A nanobody against a Bacillaceae IDEAL domain-containing protein

The target is an IDEAL domain-containing protein from Bacillaceae. Its site is mainly helical, with adjoining loops, and mixes hydrophobic side chains with polar and charged ones.

Target sequence: MKNEKSYTELMKARKMSKKVSVEAFMMNVYVQMIIDESLFHYHKNLLQEKIDSALDANDPSLFHLLSARYKKFLNDWGVAA

Starting nanobody: EVQLVESGGGLVQPGGSLRLSCTASGMIFGIYAMGWYRQAPGNQRELAATITRDGTTLYADSVKGRFTISRDKNTVYLQMNSLKPEDTAVYYCHLLRKRFGGPARDYWGQGTQVTVSS

Numbering runs sequentially along each chain and follows no antibody scheme. All structures and outcomes here are computed predictions, not laboratory measurements.

At the start, the binder's CDR1 loop meets target Gln32, Met33, Asp36, Asp76 and Trp77. CDR2 surrounds target Phe25 and Asn28, and CDR3 reaches target Met33, Glu37, Phe40 and the loop around Val79. Every swap is in the binder. Each variant is built on and compared with the reference, the best design so far.

(1) Due to p.Tyr32Phe and p.Thr52Ser, the predicted interaction is essentially undisturbed. Phe32 keeps the ring's packing on target Gln32, Met33 and Asp36 but lacks the hydroxyl that bonded to Asp36. Ser52 still meets target Phe25 while losing Asn28. Neither hydrogen bond seems essential. The starting design remains the reference.

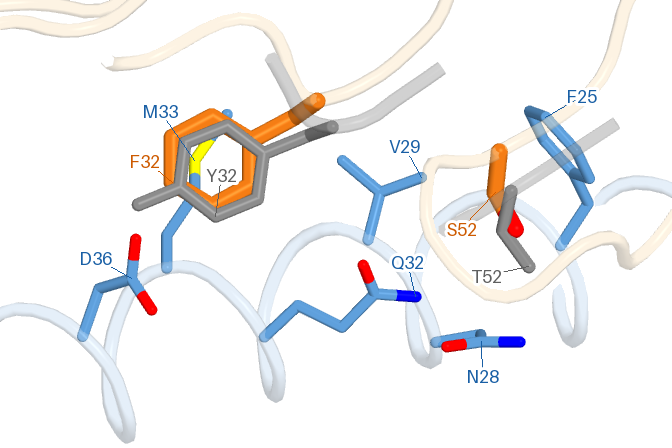
The swaps p.Tyr32Phe and p.Thr52Ser near target Phe25, Asn28, Gln32 and Asp36, with old side chains gray, new ones orange and target residues blue. Here and below, any dashes link polar atoms that lie close in one sampled model; the discussion ignores those that don't recur across predictions.

(2) What p.Tyr32Phe, p.Leu58Ile, p.Lys98Asn and p.Phe100Lys do to predicted binding is weaken it greatly. The variant cannot be placed reliably, so its contacts are unknown. Binder Phe100 lay against target Glu37, Phe40 and Val79, a partly hydrophobic patch that may suit lysine poorly, though no swap is isolated.

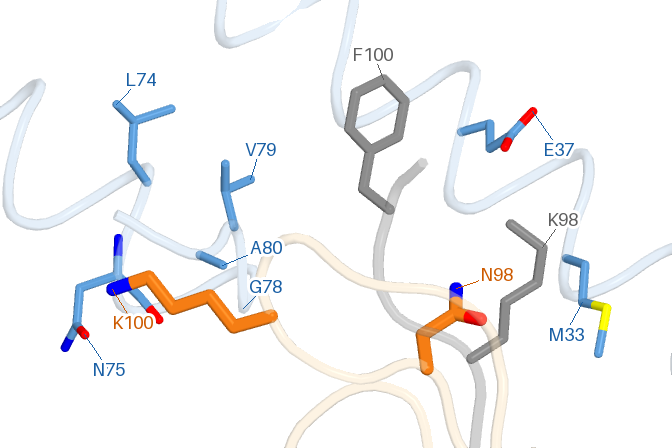
The swaps p.Phe100Lys and p.Lys98Asn, laid onto the reference pose near target Met33, Glu37 and Val79.

(3) With p.Thr52Arg, p.Thr56Val, p.Lys98Pro and p.Arg99Gly on the binder, computed affinity decreases. The pose is uncertain. The swaps remove both threonine hydroxyls that bonded to target Asn28, the lysine resting on Met33 and the arginine that bonded to the Gly78 backbone. Any of these losses could contribute.

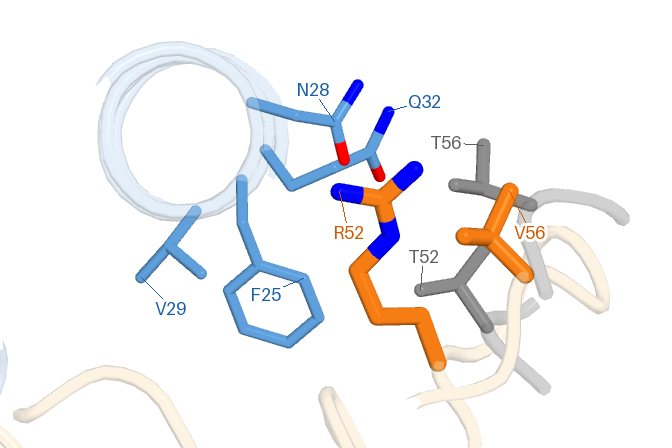
The swaps p.Thr52Arg and p.Thr56Val near target Phe25, Asn28 and Gln32.

(4) The pair p.Tyr32Leu and p.Phe100Tyr yields a binder predicted to grip about as firmly as the reference. Leu32 settles on target Val29 and Met33, giving up Gln32 and Asp36. Tyr100 leaves target Glu37, keeps Phe40 and Val79, and adds a hydrogen bond to His41 and a backbone-to-backbone bond with Trp77. Gains and losses may cancel, and neither swap is kept.

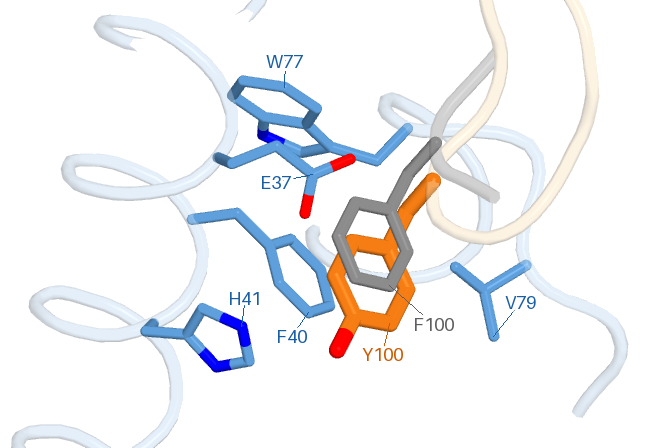
The swap p.Phe100Tyr among target Glu37, Phe40, His41, Trp77 and Val79.

(5) In CDR2, p.Thr57Ile produces roughly equivalent predicted binding. Either side chain only brushes target Phe25, so the added hydrophobic bulk has little to bury against. Neighboring binder Thr56 loses its hydrogen bond to target Asn28 at no evident cost. The reference stands.

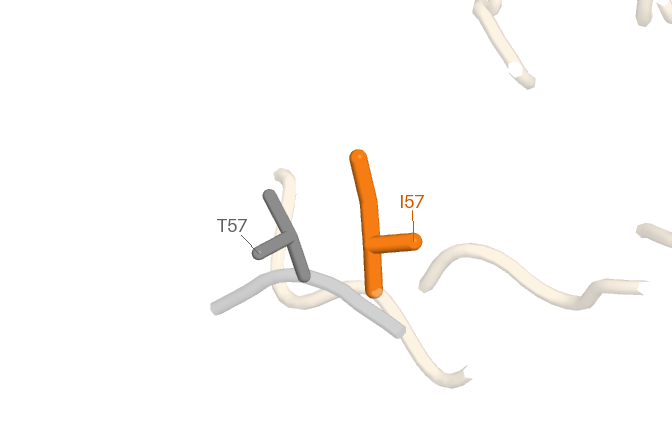
The swap p.Thr57Ile, with no target residue close enough to draw.

(6) The combination of p.Thr56Val and p.Gly101Glu is a predicted gain for binding. Valine resembles threonine in shape but has a methyl in place of the hydroxyl. It keeps target Phe25 and packs against Asn28 instead of hydrogen bonding to it. Glu101 grazes target Val79, where glycine had no lasting contact. A more hydrophobic neighbor may suit Phe25, but the credit cannot be divided. This variant becomes the reference.

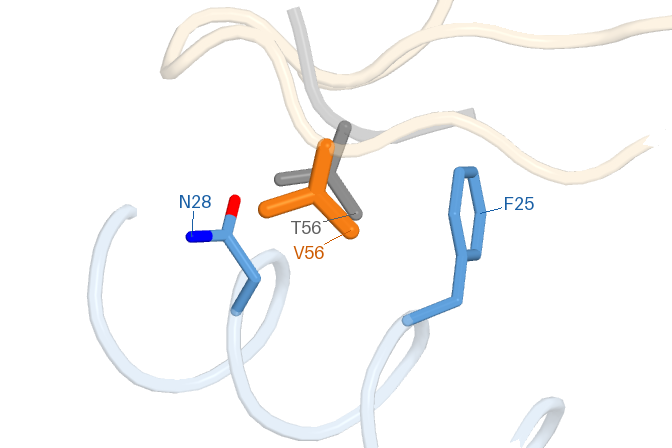
The swap p.Thr56Val beside target Phe25 and Asn28.

(7) Due to p.Tyr32Ile, p.Arg53His, p.Arg99Pro and p.Phe100Tyr, the modelled interaction is severely undermined. No dependable pose emerges. Binder Tyr32 and Arg53 both engaged target Asp36, by a hydrogen bond and a salt bridge, and Arg99 held the Gly78 backbone. Removing these together plausibly costs more than Tyr100, which was tolerated in variant 4.

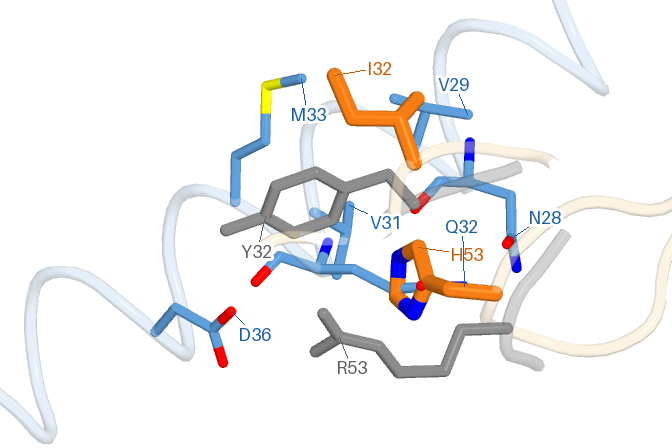
The swaps p.Tyr32Ile and p.Arg53His, laid onto the reference pose near target Gln32, Met33 and Asp36.

(8) What p.Ala33Leu, p.Lys98Pro, p.Arg99Gly and p.Pro103Gly do to predicted binding is weaken it. Leu33 reaches target Phe25 and Val29, and binder Met27 and Ile28 pick up contacts along target Asp76 to Gly78. However, positions 98 and 99 let go of target Met33 and Gly78, which Gly103 hardly offsets by brushing Met33. Binder Tyr32 also loses its bond to target Asp36, and Phe100 leaves His41. The CDR3 losses probably outweigh the CDR1 gains.

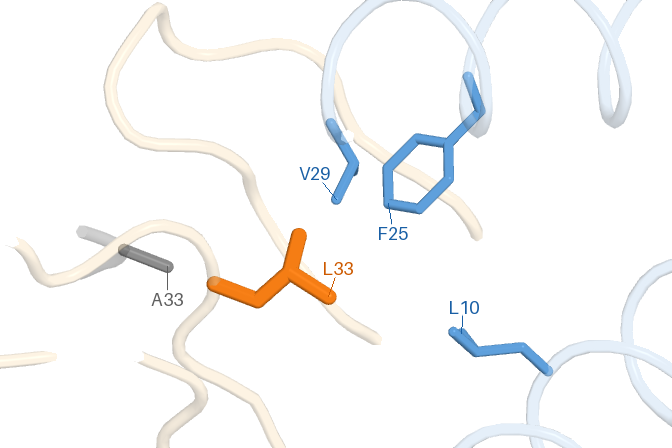
The swap p.Ala33Leu near target Leu10, Phe25 and Val29.

(9) With p.Val56Ile and p.Thr57Ile on the binder, computed affinity approximately matches the reference. Ile56 meets target Phe25 and Asn28 just as valine did, while Ile57 loses even its faint touch on Phe25. The extra bulk finds no new partner, and Val56 and Thr57 stay.

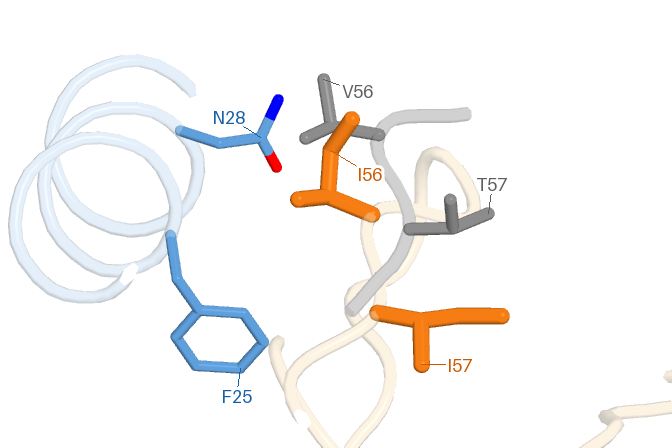
The swaps p.Val56Ile and p.Thr57Ile near target Phe25 and Asn28.

(10) The set p.Phe29Leu, p.Tyr32Met, p.Val56Met and p.Lys98Arg yields a binder predicted to grip far less firmly. The swaps are chemically mild, but they alter the contacts with target Trp77, Asp36, Phe25 and Met33 all at once. Without a trustworthy pose, the cause remains unresolved.

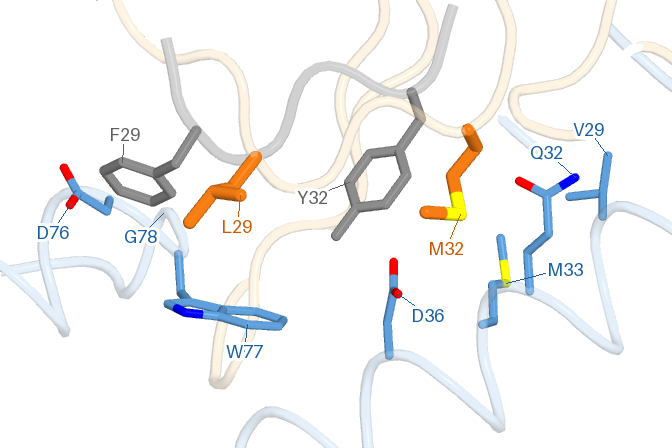
The swaps p.Tyr32Met and p.Phe29Leu near target Gln32, Met33, Asp36 and Trp77.

(11) In CDR3, p.Phe100Pro produces tighter predicted binding. Proline keeps target Phe40 and Val79, gives up Glu37 and His41, and adds Trp77. Its neighbors gain as well: binder Leu96 packs on target Met33, Lys98 forms a salt bridge with Glu37, and the Glu101 backbone hydrogen bonds to Glu37. Proline's compact ring sits well against aromatic faces and restricts the backbone, so it probably shapes the loop for these contacts. This variant is the new reference.

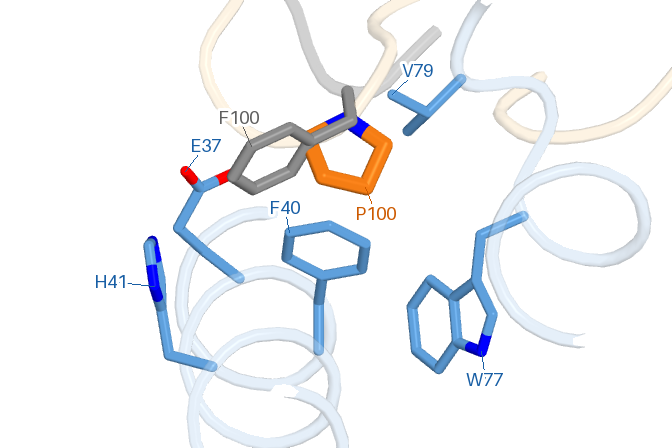
The swap p.Phe100Pro among target Glu37, Phe40, His41, Trp77 and Val79.

(12) The combination of p.Phe29Ala, p.Tyr32Phe, p.Thr52Ser and p.Gly102Arg is a predicted gain for binding. Ala29 still touches target Trp77, Phe32 keeps its packing without the Asp36 hydrogen bond, and Ser52 retains Phe25 and the bond to Asn28. Arg102 packs on target Val79 and bonds to its backbone, where glycine had no steady contact. Elsewhere, binder Asp54 gains packing on target Gln32, Val56 leaves Asn28, and Asp61 loses a salt bridge to Lys18. Since the swaps at 32 and 52 were neutral in variant 1, Arg102 or Ala29 may be responsible, but neither is isolated. All four enter the reference.

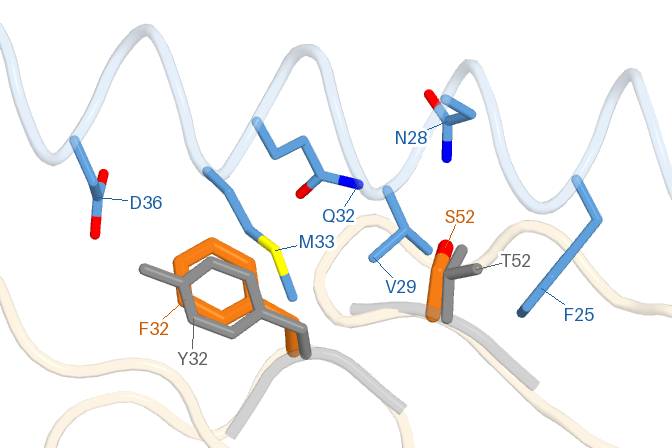
The swaps p.Tyr32Phe and p.Thr52Ser near target Phe25, Asn28, Gln32 and Asp36.

(13) Due to p.Ile51Leu, p.Leu58Phe, p.Pro100Leu and p.Glu101Ala, the modelled interaction is badly undermined. Its geometry is uncertain. In the reference, binder Pro100 lies on target Phe40 and Trp77, while Glu101 packs on Phe40 and His41 and pairs with Lys44. Losing proline's constraint is a plausible cause, though the other swaps may contribute.

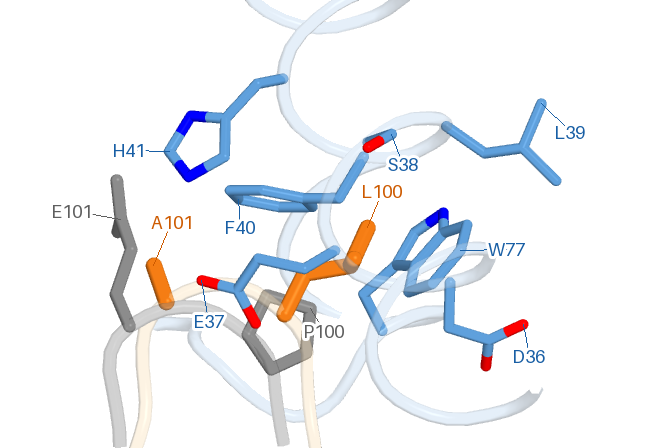
The swaps p.Pro100Leu and p.Glu101Ala, laid onto the reference pose near target Glu37, Phe40, His41 and Trp77.

(14) What p.Phe32Tyr, p.Ala33Met, p.Ile51Glu and p.Leu58Phe do to predicted binding is leave it much as it is. Tyr32 regains the bond to target Asp36, binder Met33 reaches target Phe25 and Met26, and Phe58 extends to Val20 and Ser21. Glu51, like isoleucine, only skims target Phe25. Binder Asp54 loses its bond to target Asn28 and its packing on Gln32, perhaps offsetting the additions. The reference is unchanged.

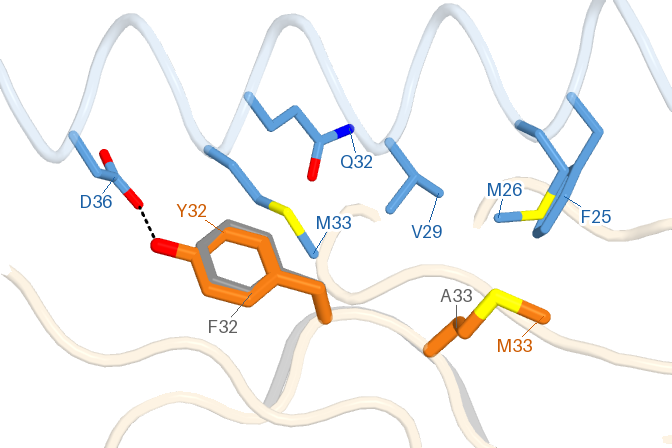
The swaps p.Phe32Tyr and p.Ala33Met near target Phe25, Met26, Gln32 and Asp36.

(15) With p.Phe32Thr on the binder, computed affinity decreases. The ring spanned target Gln32, Met33 and Asp36, whereas threonine reaches only Met33. Added CDR2 packing on target Gln32 and Asn28 does not compensate. Since tyrosine, and leucine in variant 4, were tolerated, the position seems to need more hydrophobic bulk than threonine offers.

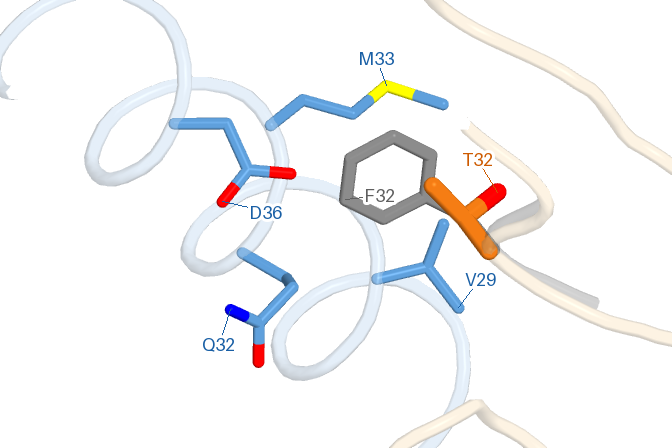
The swap p.Phe32Thr near target Val29, Gln32, Met33 and Asp36.

(16) The set p.Asp54Ser, p.Leu58Ile, p.Arg99Lys and p.Glu101Asp yields a binder predicted to grip less firmly. Ile58 preserves leucine's contacts, but Ser54 keeps only target Asn28 and drops Gln32. Lys99 loses arginine's bond to the target Gly78 backbone, and binder Arg102 stops packing on Val79. The shorter Asp101 bonds to target His41 but misses Lys44 and brings its negative charge close to Glu37. Preserving charge apparently does not replace reach and geometry.

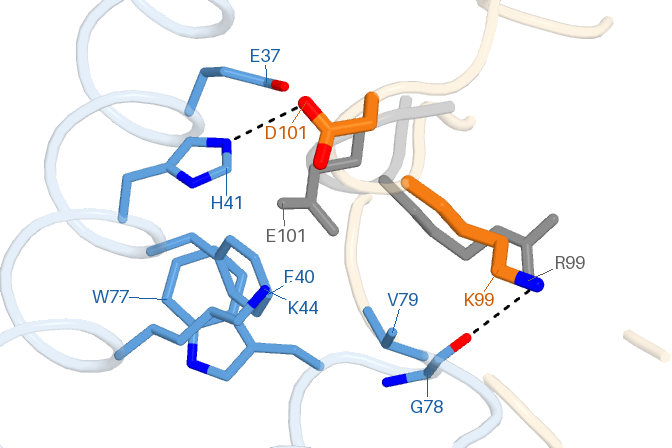
The swaps p.Glu101Asp and p.Arg99Lys near target Glu37, His41, Lys44 and Gly78.

(17) In the binder, p.Phe32Tyr and p.Thr50Leu produce nearly equivalent predicted binding. The hydrogen bond to target Asp36 returns, Leu50 meets Phe25 as threonine did, and binder Asp54 loses its packing on target Gln32. Again the tyrosine hydroxyl brings no clear benefit, and the reference holds.

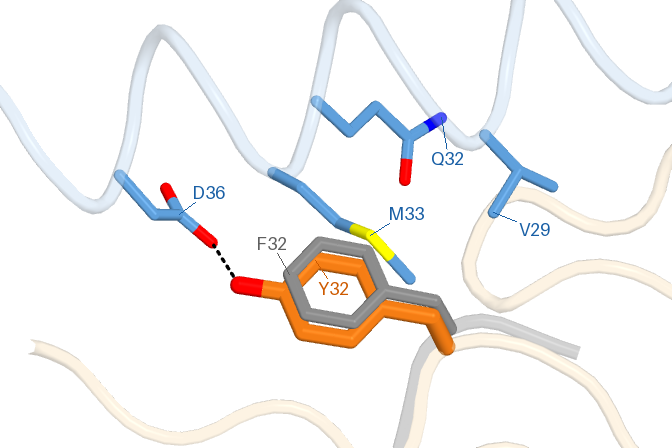
The swap p.Phe32Tyr near target Gln32, Met33 and Asp36.

(18) The swap p.Glu101Gly is predicted to be about neutral for binding. The salt bridge to target Lys44 and the packing on Phe40 and His41 disappear, but the backbone bond to Glu37 survives. The side chain therefore seems to add little here, despite its contacts. Glu101 stays in the reference.

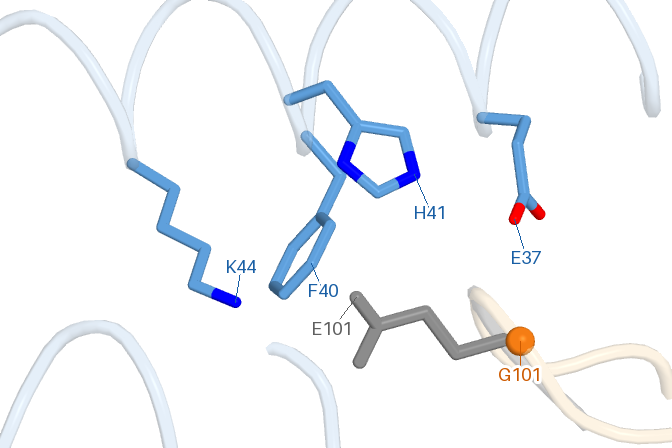
The swap p.Glu101Gly near target Glu37, Phe40, His41 and Lys44.

(19) Due to p.Arg53Tyr and p.Glu101Ile, the modelled interaction is sharply undermined. No convincing pose is found. Tyrosine cannot replace arginine's salt bridge with target Asp36. As the Glu101 side chain was dispensable in variant 18, suspicion falls on position 53, although a branched isoleucine could itself disturb CDR3.

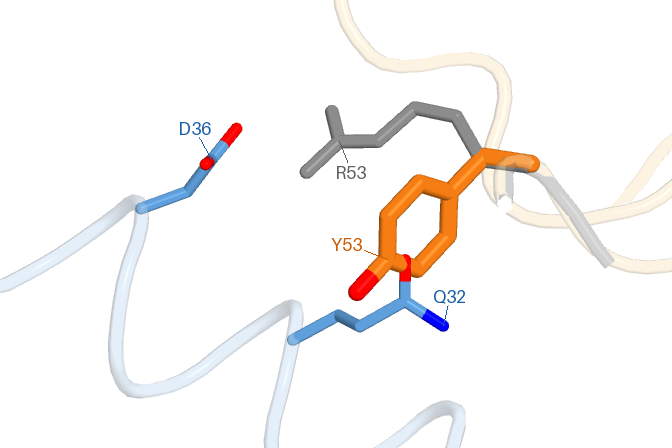
The swap p.Arg53Tyr, laid onto the reference pose near target Gln32 and Asp36.

The best design overall is variant 12, which carries p.Phe29Ala, p.Tyr32Phe, p.Thr52Ser, p.Thr56Val, p.Phe100Pro, p.Gly101Glu and p.Gly102Arg. It is predicted to bind far better than the starting nanobody, with moderate confidence in the modelled interface.

Final sequence: EVQLVESGGGLVQPGGSLRLSCTASGMIAGIFAMGWYRQAPGNQRELAATISRDGVTLYADSVKGRFTISRDKNTVYLQMNSLKPEDTAVYYCHLLRKRPERPARDYWGQGTQVTVSS

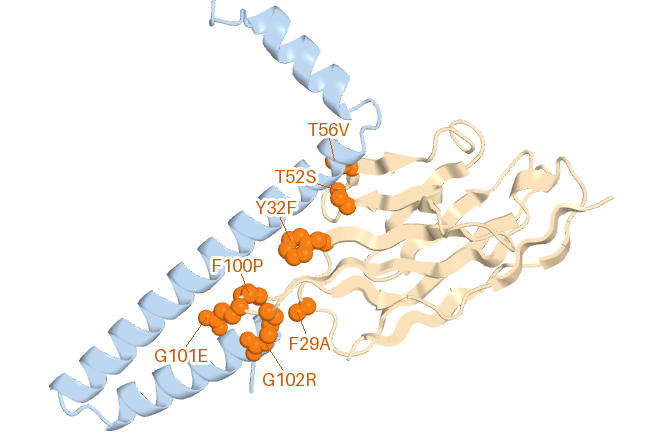
The whole final complex, with the target pale blue, the binder pale orange and the side chains that differ from the start as orange spheres.

Against this target, the predictions favor proline at binder position 100, next to target Phe40 and Trp77, and phenylalanine or tyrosine at 32, across target Gln32, Met33 and Asp36. Each preference has support from a single swap. They also favor keeping Arg53 for target Asp36, Lys98 for Met33 and Glu37, and Arg99 for the Gly78 backbone. Every variant replacing one of these three fares worse, though always alongside other swaps. Arg102 against target Val79 and hydrophobic Val56 beside Phe25 both arrive in improved variants. Small polar residues at binder 52 and 54 supply hydrogen bonds to target Asn28, with Asp54 also reaching Gln32.

Extra bulk around target Phe25 brings no net predicted gain, and the side chain at binder 101 can be removed, although not necessarily replaced freely. The predictions argue against a small polar residue at binder 32, against giving up Pro100, and against replacing the basic residues at 53, 98 and 99, even with others of the same charge.